# Designing a minibinder for NarP

The target is the NarL-family nitrate/nitrite response regulator NarP from Burkholderiales.

Target sequence: MLMPTATRVLVCHAEPLVRRGIAATLGVDSRFDVVEQRPGDLGLYGYESPPFQVVITDLSFGIATAMQGRDGRLRRNGPTPEVLVLSHSDGELSIRSALECGVKGYLTQACQPEHLVDAVLALARGQRYLEGRVVQRLADTVAQDLPTPREIDVLRLMATGLCNKAIAAELNIAAGTVKTHVKSLLGKLDAPTRTAAADIANRRGLLDAWVENLAPPRHRRRWAMA

Starting binder: GVSEEDIEKFMDAVAEYLDDDDKGYIKSSLRNELRNEDFRKNFEKLVKKYKDPVELAKTLVEKVNEEPGLSILQKIALIKKYIWVLPN

Predicted complex (target, then binder):
Amino acid sequence: MLMPTATRVLVCHAEPLVRRGIAATLGVDSRFDVVEQRPGDLGLYGYESPPFQVVITDLSFGIATAMQGRDGRLRRNGPTPEVLVLSHSDGELSIRSALECGVKGYLTQACQPEHLVDAVLALARGQRYLEGRVVQRLADTVAQDLPTPREIDVLRLMATGLCNKAIAAELNIAAGTVKTHVKSLLGKLDAPTRTAAADIANRRGLLDAWVENLAPPRHRRRWAMA
Amino acid sequence: GVSEEDIEKFMDAVAEYLDDDDKGYIKSSLRNELRNEDFRKNFEKLVKKYKDPVELAKTLVEKVNEEPGLSILQKIALIKKYIWVLPN
Repeated sequence: MLMPTATRVLVCHAEPLVRRGIAATLGVDSRFDVVEQRPGDLGLYGYESPPFQVVITDLSFGIATAMQGRDGRLRRNGPTPEVLVLSHSDGELSIRSALECGVKGYLTQACQPEHLVDAVLALARGQRYLEGRVVQRLADTVAQDLPTPREIDVLRLMATGLCNKAIAAELNIAAGTVKTHVKSLLGKLDAPTRTAAADIANRRGLLDAWVENLAPPRHRRRWAMA
Repeated sequence: GVSEEDIEKFMDAVAEYLDDDDKGYIKSSLRNELRNEDFRKNFEKLVKKYKDPVELAKTLVEKVNEEPGLSILQKIALIKKYIWVLPN
């Protein structure tokens, strides 16, 4: 058997105590060569040392890093690392957004230390790793159609009491398009009326401040490319 | 350093230049990251370099808008990353 090499892991989670805890958990295990850095330090972008196989970070930095790696803009020389996100958020939109950007591992901060170890090893082998409650959250959304980001925009304005014409004016879209979004929202929320949909949204926290990173508006993105 | 007024100007400008549908979301996300001491240090360096928090915001948004098809969550993540990773 050829001599095994340790898995090179960069821990650059923005929260200092989380970063130190991850590094301590992995650092006692000889299977890993762990480097702890702040998100802005140069280890991720350097090419003079052996590349990292796995980067462990928070949701926001992880999304940006995975996108740049997927698009070939992270490292100019050598392979890009796989991204493992460790986040407080178990919201479906956070999870989906990370996976869409190329994140291969997603854990909550309540995960057991052995799940962290397993996740790093899986990612180093090119496999995905999702914590069981993350998988359950995604499975739940397959059974329940969640509102799209544009539908969330409409839902927010509808919850303030605006009629379709006022919503259309606010979002700079056609009133017929708003009507289509409202119909879709009623179906997705299993709501018989728009008043019921607003009630359901408020009771379920779909419009809460804690989801501020989960349901951003997106209607101008394709037009901004011109 | 950097005053609270400069931070508010930066956040308002980012929300303005991103063609904002949810100004509160953008500002809350940036404000939360600015509570991190390391991020704030980098932000302060960039504001000093640009001498104007509004010009910094414009520059970051223009760079992010070069990327096609990005959601607002993805755009904010990139802005945060550009501040985390100061240019070499």

All structures and binding changes here are computed predictions, unconfirmed by measurement.

## The binder's loops and their surroundings

Q: Binder Glu67, in a loop, forms a salt bridge with target Arg73 but lies near target Asp71. How does Glu67Tyr change predicted affinity?

A: It raises it greatly, and is carried forward. The pose shifts: Tyr67 rests against target Gln68 and Arg73 and hydrogen-bonds to Gln68, while binder Glu66 gains a salt bridge and a backbone hydrogen bond to Arg73. The ring probably adds contact while removing repulsion from Asp71.

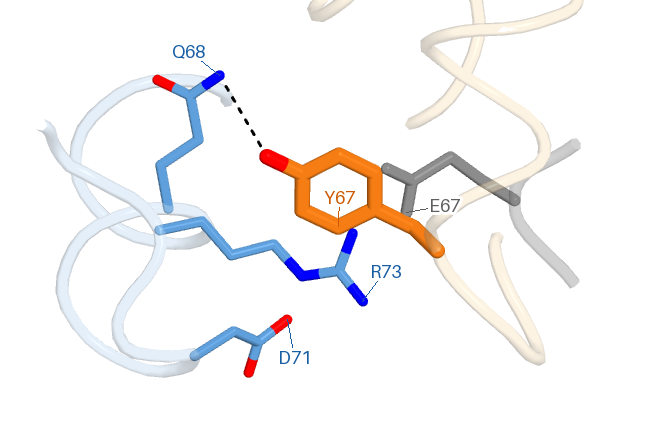
Glu67Tyr, with the old side chain gray, the new one orange, and target Gln68, Asp71 and Arg73 blue. Only one of the repeated predictions is pictured each time, with dashes for its possible hydrogen bonds; the text counts only contacts that most of the models share.

Q: Binder Glu16, in helix 1, has no lasting target contact, while Glu66, in helix 4, holds target Arg73. Is predicted binding worse or better with Glu16Tyr/Glu66Met?

A: Much worse than the best design so far, with no reliable placement on the target. Losing the salt bridge is a plausible cause, though neither substitution is tested alone.

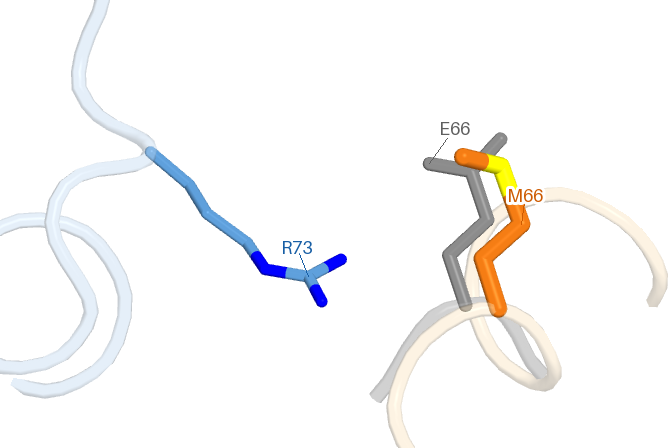
Glu66Met beside target Arg73.

Q: Binder Asp19 sits in a loop without steady target contact. Would I expect to regret ordering Asp19Ser?

A: Not really; predicted binding barely changes, and Asp19 stays. Ser19 makes no contact either. The pose moves, with binder Trp84 gaining contact with target Ala14 while others lapse, including binder Lys81's hydrogen bond to target Tyr45.

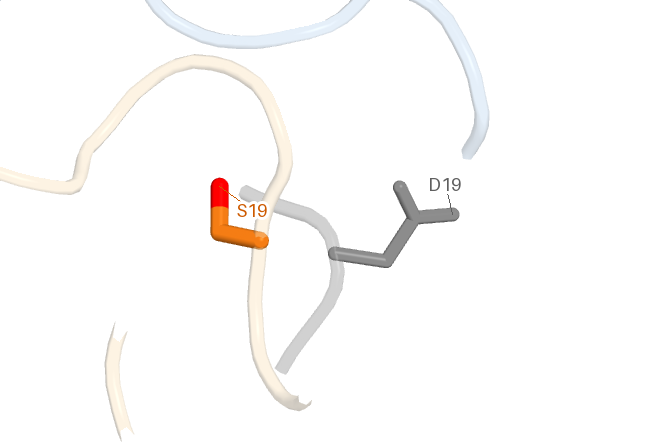
Asp19Ser, with no target residue near enough to draw.

## Helices 3 and 5 and a neighboring loop

Q: Binder Ile72, in helix 5, has no consistent target partner. What does Ile72Glu do to predicted affinity?

A: It lowers it sharply, leaving no dependable pose. The contacts don't explain this, though a negative charge may be unwelcome here.

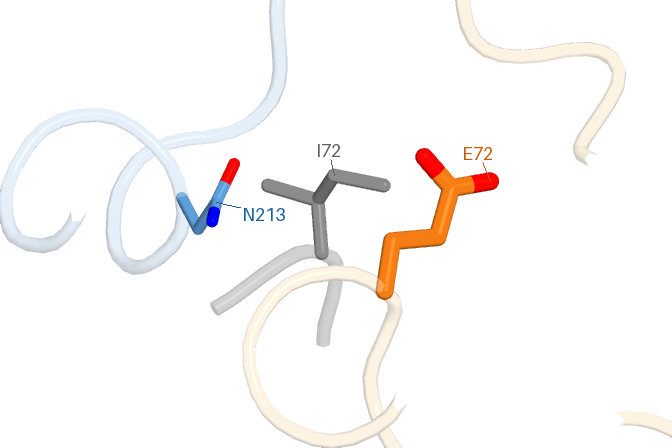
Ile72Glu with target Asn213.

Q: Binder Asn42, in helix 3, only grazes target Arg38. Is modelled binding worse or better with Asn42Ser?

A: Better, and this becomes the best design so far. Ser42 has no steady contact. Binder Trp84 gains packing against target Ala14, and binder Asn88 hydrogen-bonds to the backbone of target Gly40, while binder Lys81 loses its hydrogen bond to target Tyr45 and binder Val85 its packing there. The benefit seems indirect, perhaps because a smaller side chain lets the binder settle.

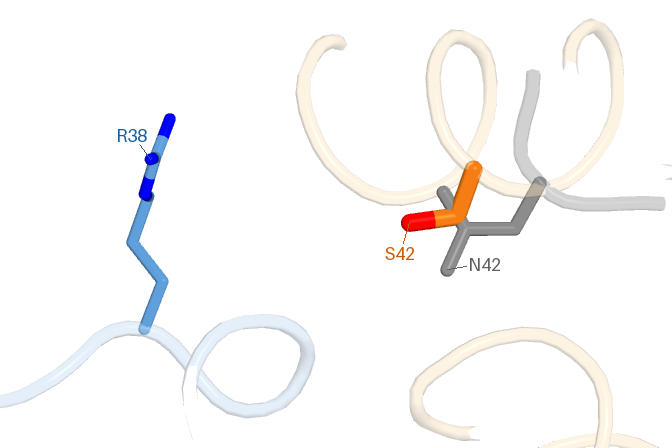
Asn42Ser beside target Arg38.

Q: Binder Trp84, in helix 5, lies against target Ala14, Pro39 and Phe61. Is Trp84Tyr an order I'd be likely to regret?

A: Probably; predicted binding is far worse, and no convincing complex emerges. Tyrosine is also aromatic, but its single ring may not cover this nonpolar patch as tryptophan's two rings do.

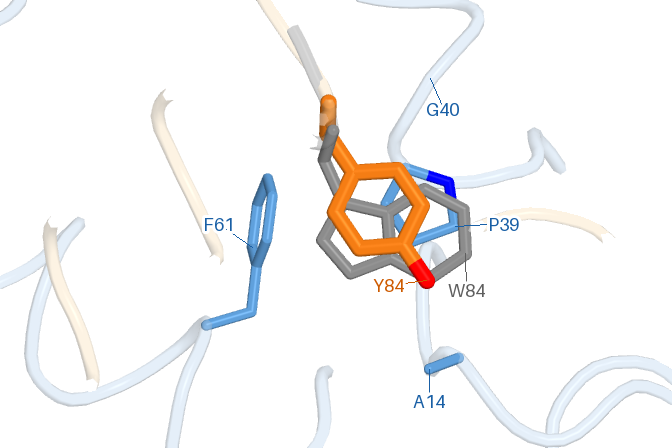
Trp84Tyr with target Ala14, Pro39, Gly40 and Phe61.

Q: Binder Asp20 is a loop residue with no regular target contact. How does Asp20Pro change computed affinity?

A: Computed affinity falls a long way. Pro20 makes no contact either, so the interface offers no explanation. Proline restricts the backbone and might distort the binder's own fold.

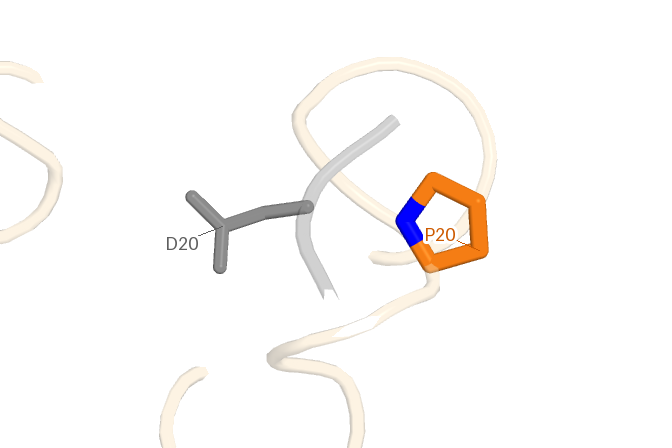
Asp20Pro, with no target residue within drawing range.

Q: In helix 3, binder Asp38 packs against target Arg38 and forms a salt bridge with it, while binder Lys41 has no steady partner. Is predicted binding worse or better with Asp38Glu/Lys41Glu?

A: Better, and both join the best design so far. In a shifted pose, Glu38 pairs with target Arg19 while still touching Arg38, and Glu41 takes over the salt bridge to Arg38. Giving each arginine an acidic partner probably helps, though the credit cannot be divided between the substitutions.

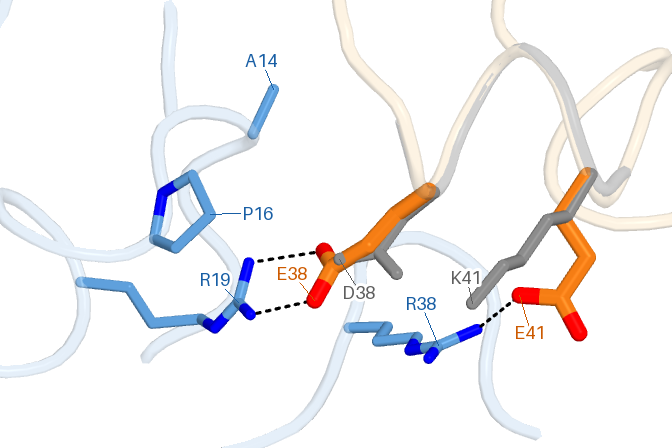
Asp38Glu/Lys41Glu facing target Ala14, Pro16, Arg19 and Arg38.

Q: Binder Asp22, in a loop, has no lasting hold on the target. Should I expect to regret Asp22Leu?

A: Probably; predicted binding weakens. Leu22 finds no partner, and the pose changes to put binder Glu33 near target Asp58. Repulsion between those acids may contribute.

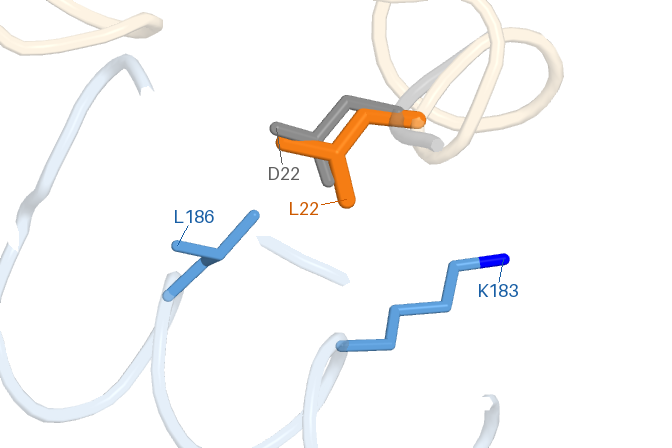
Asp22Leu with target Lys183 and Leu186.

## Helix 5 and the loop leading into it

Q: Binder Leu73 brushes target Ile63 and Ser97, and binder Trp84 now covers target Ala14, Pro39, Gly40 and Phe61. How does Leu73Asn/Trp84Tyr change predicted affinity?

A: It lowers it severely, with no trustworthy pose. Trp84Tyr did that alone earlier, so this variant says little about Asn73.

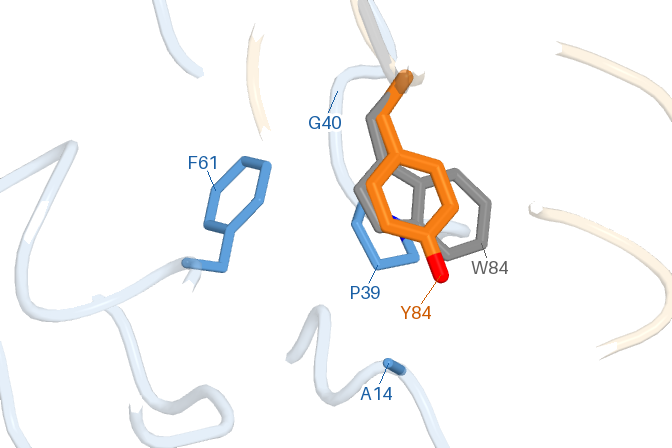
Trp84Tyr among target Ala14, Pro39, Gly40 and Phe61.

Q: Binder Leu70, in the loop, leans on target Met67. Is modelled binding worse or better with Leu70Asn?

A: Neither, and Leu70 is retained. The pose shifts, but Asn70 still touches Met67, suggesting that this contact does not require a hydrophobic side chain.

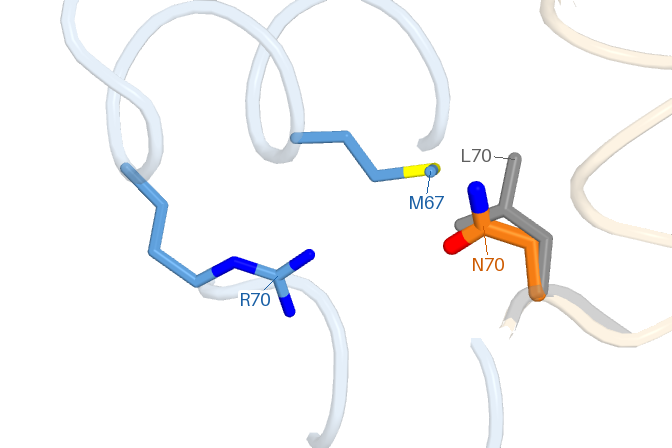
Leu70Asn near target Met67 and Arg70.

Q: Binder Val85, in helix 5, currently touches target Tyr45 and Phe61. Would predicted binding make me regret Val85Thr?

A: Not really; it is about the same, and Val85 remains. Thr85 keeps Phe61 but loses Tyr45, and the binder moves so that its Leu73 packs against target Ile63. Threonine's valine-like shape probably makes it tolerable.

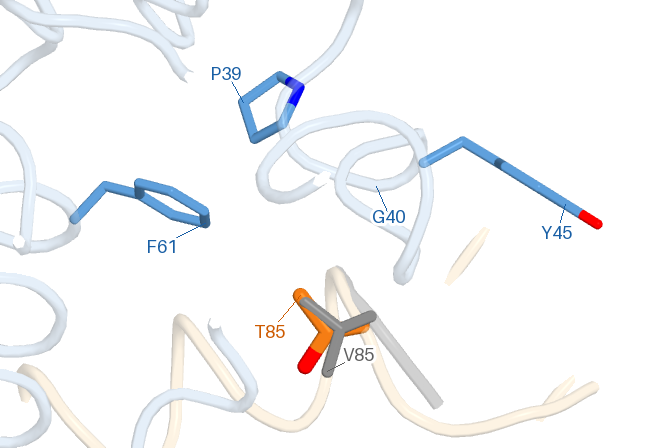
Val85Thr with target Pro39, Gly40, Tyr45 and Phe61.

Q: Binder Lys81, in helix 5, lies along target Phe61, Ala64 and Gln68 and hydrogen-bonds to target Thr65 and Gln68. What does Lys81Val do to predicted affinity?

A: It cuts it drastically, and the binder has no reliable placement. Lysine offers a long nonpolar stem and a hydrogen-bonding tip; valine probably lacks the reach and cannot replace those bonds.

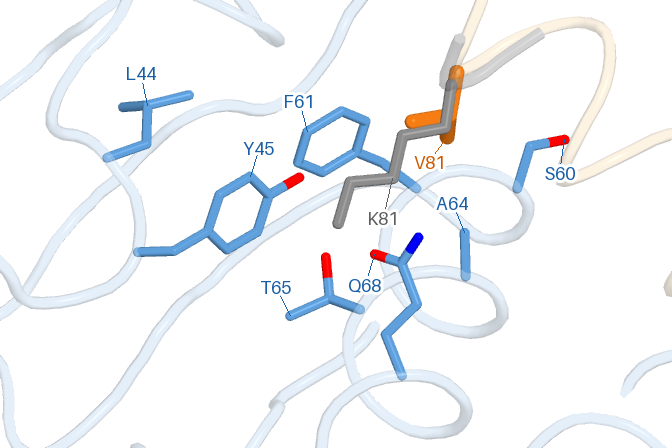
Lys81Val with target residues including Phe61, Ala64, Thr65 and Gln68.

Q: Binder Ile72 still has no steady target contact. Is computed binding worse or better with Ile72Lys?

A: Neither, so Ile72 stays. Lys72 finds no partner, though the pose adjusts and binder Leu73 settles against target Ile63. Since lysine is tolerated, glutamate's earlier penalty may reflect its negative charge more than the loss of isoleucine.

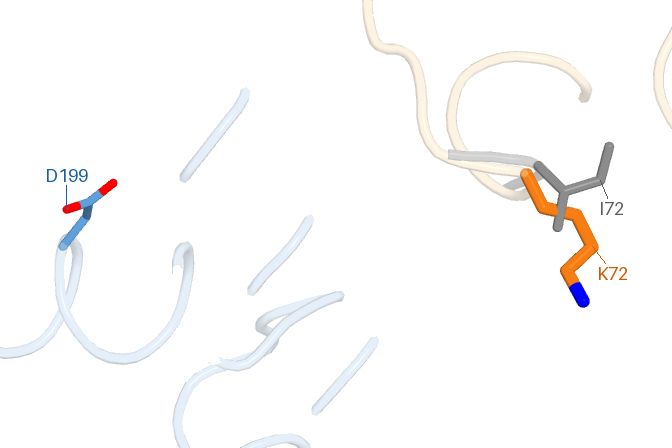
Ile72Lys with target Asp199.

## Contacts with target Arg19, Arg38 and Met67

Q: Binder Asp19 has no steady contact, while binder Glu38 pairs with target Arg19 and touches target Arg38. Am I likely to regret Asp19Glu/Glu38Leu?

A: Probably; predicted binding is worse. Glu19 has no partner, and Leu38 keeps the packing against Arg38 without the salt bridge. The pose shifts, bringing binder Lys81 against target Tyr45. The missing charge is the likelier cause, although the substitutions are not separated.

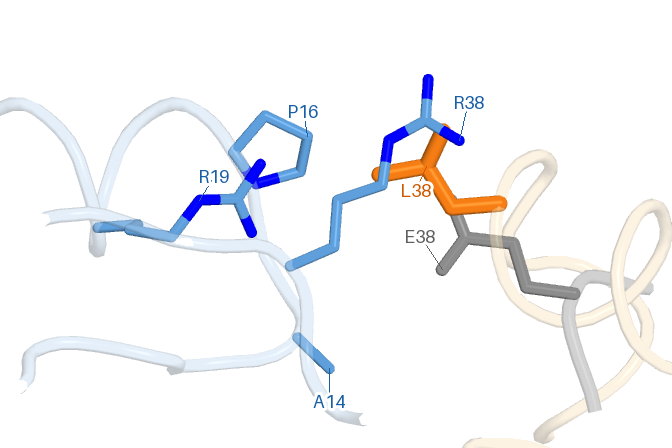
Glu38Leu beside target Ala14, Pro16, Arg19 and Arg38.

Q: Starting again from binder Glu38 and its salt bridge to target Arg19, how does Glu38Lys change predicted affinity?

A: Predicted affinity drops steeply, and no credible pose remains. A positive side chain beside two target arginines probably turns attraction into repulsion.

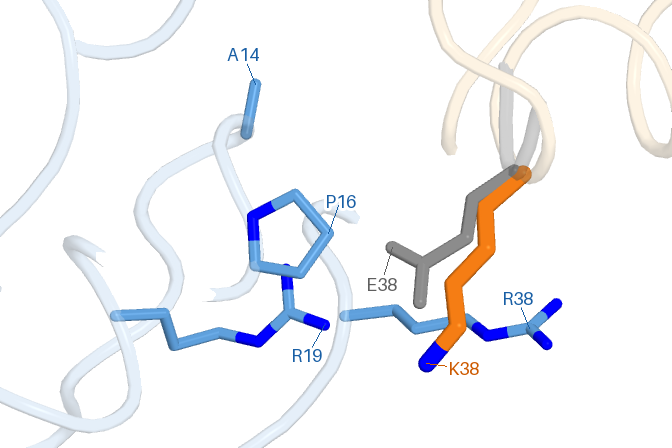
Glu38Lys facing target Ala14, Pro16, Arg19 and Arg38.

Q: Binder Leu70 still rests on target Met67. Is predicted binding worse or better with Leu70Met?

A: Worse. Met70 keeps that contact in a shifted pose, so the contacts don't explain the decline. With asparagine tolerated here, methionine's greater length or flexibility might be responsible.

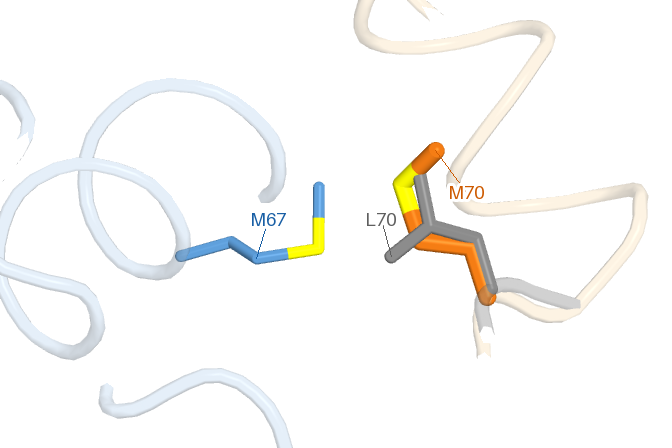
Leu70Met beside target Met67.

## What NarP wants from a binder

The best design overall carries Asp38Glu/Lys41Glu/Asn42Ser/Glu67Tyr. It has a confidently modelled interface and is predicted to bind far better than the starting binder.

Final binder: GVSEEDIEKFMDAVAEYLDDDDKGYIKSSLRNELRNEEFRESFEKLVKKYKDPVELAKTLVEKVNEYPGLSILQKIALIKKYIWVLPN

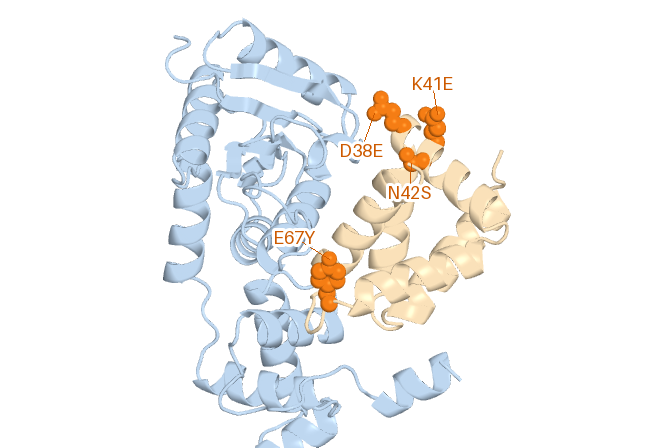
The final complex, with the target pale blue, the binder pale orange, and side chains differing from the start as orange spheres.

The predictions favor binder helix 5 lying along the target's surface from Ser60 to Gln68. Binder Trp84 supplies a broad ring over target Ala14, Pro39, Gly40 and Phe61, and binder Lys81 combines long reach with hydrogen bonds to target Thr65 and Gln68. Binder Gln74, Ala77 and Leu78 add packing, and Asn36 hydrogen-bonds to the backbone of target Ala14, though these positions are untested.

Around that helix, the predictions favor acids facing the target's arginines: binder Glu38 with Arg19, Glu41 with Arg38, and Glu66 with Arg73. They prefer tyrosine to glutamate at binder position 67, also against Arg73, and serine to asparagine at 42. Binder position 70 tolerates leucine or asparagine, and 85 valine or threonine.

They disfavor tyrosine at binder position 84, valine at 81, methionine at 70 and a positive charge at 38, and probably the loss of the acids at 38 and 66. Positions without steady contacts need care too, since proline at binder position 20, leucine at 22 and glutamate at 72 each weaken predicted binding.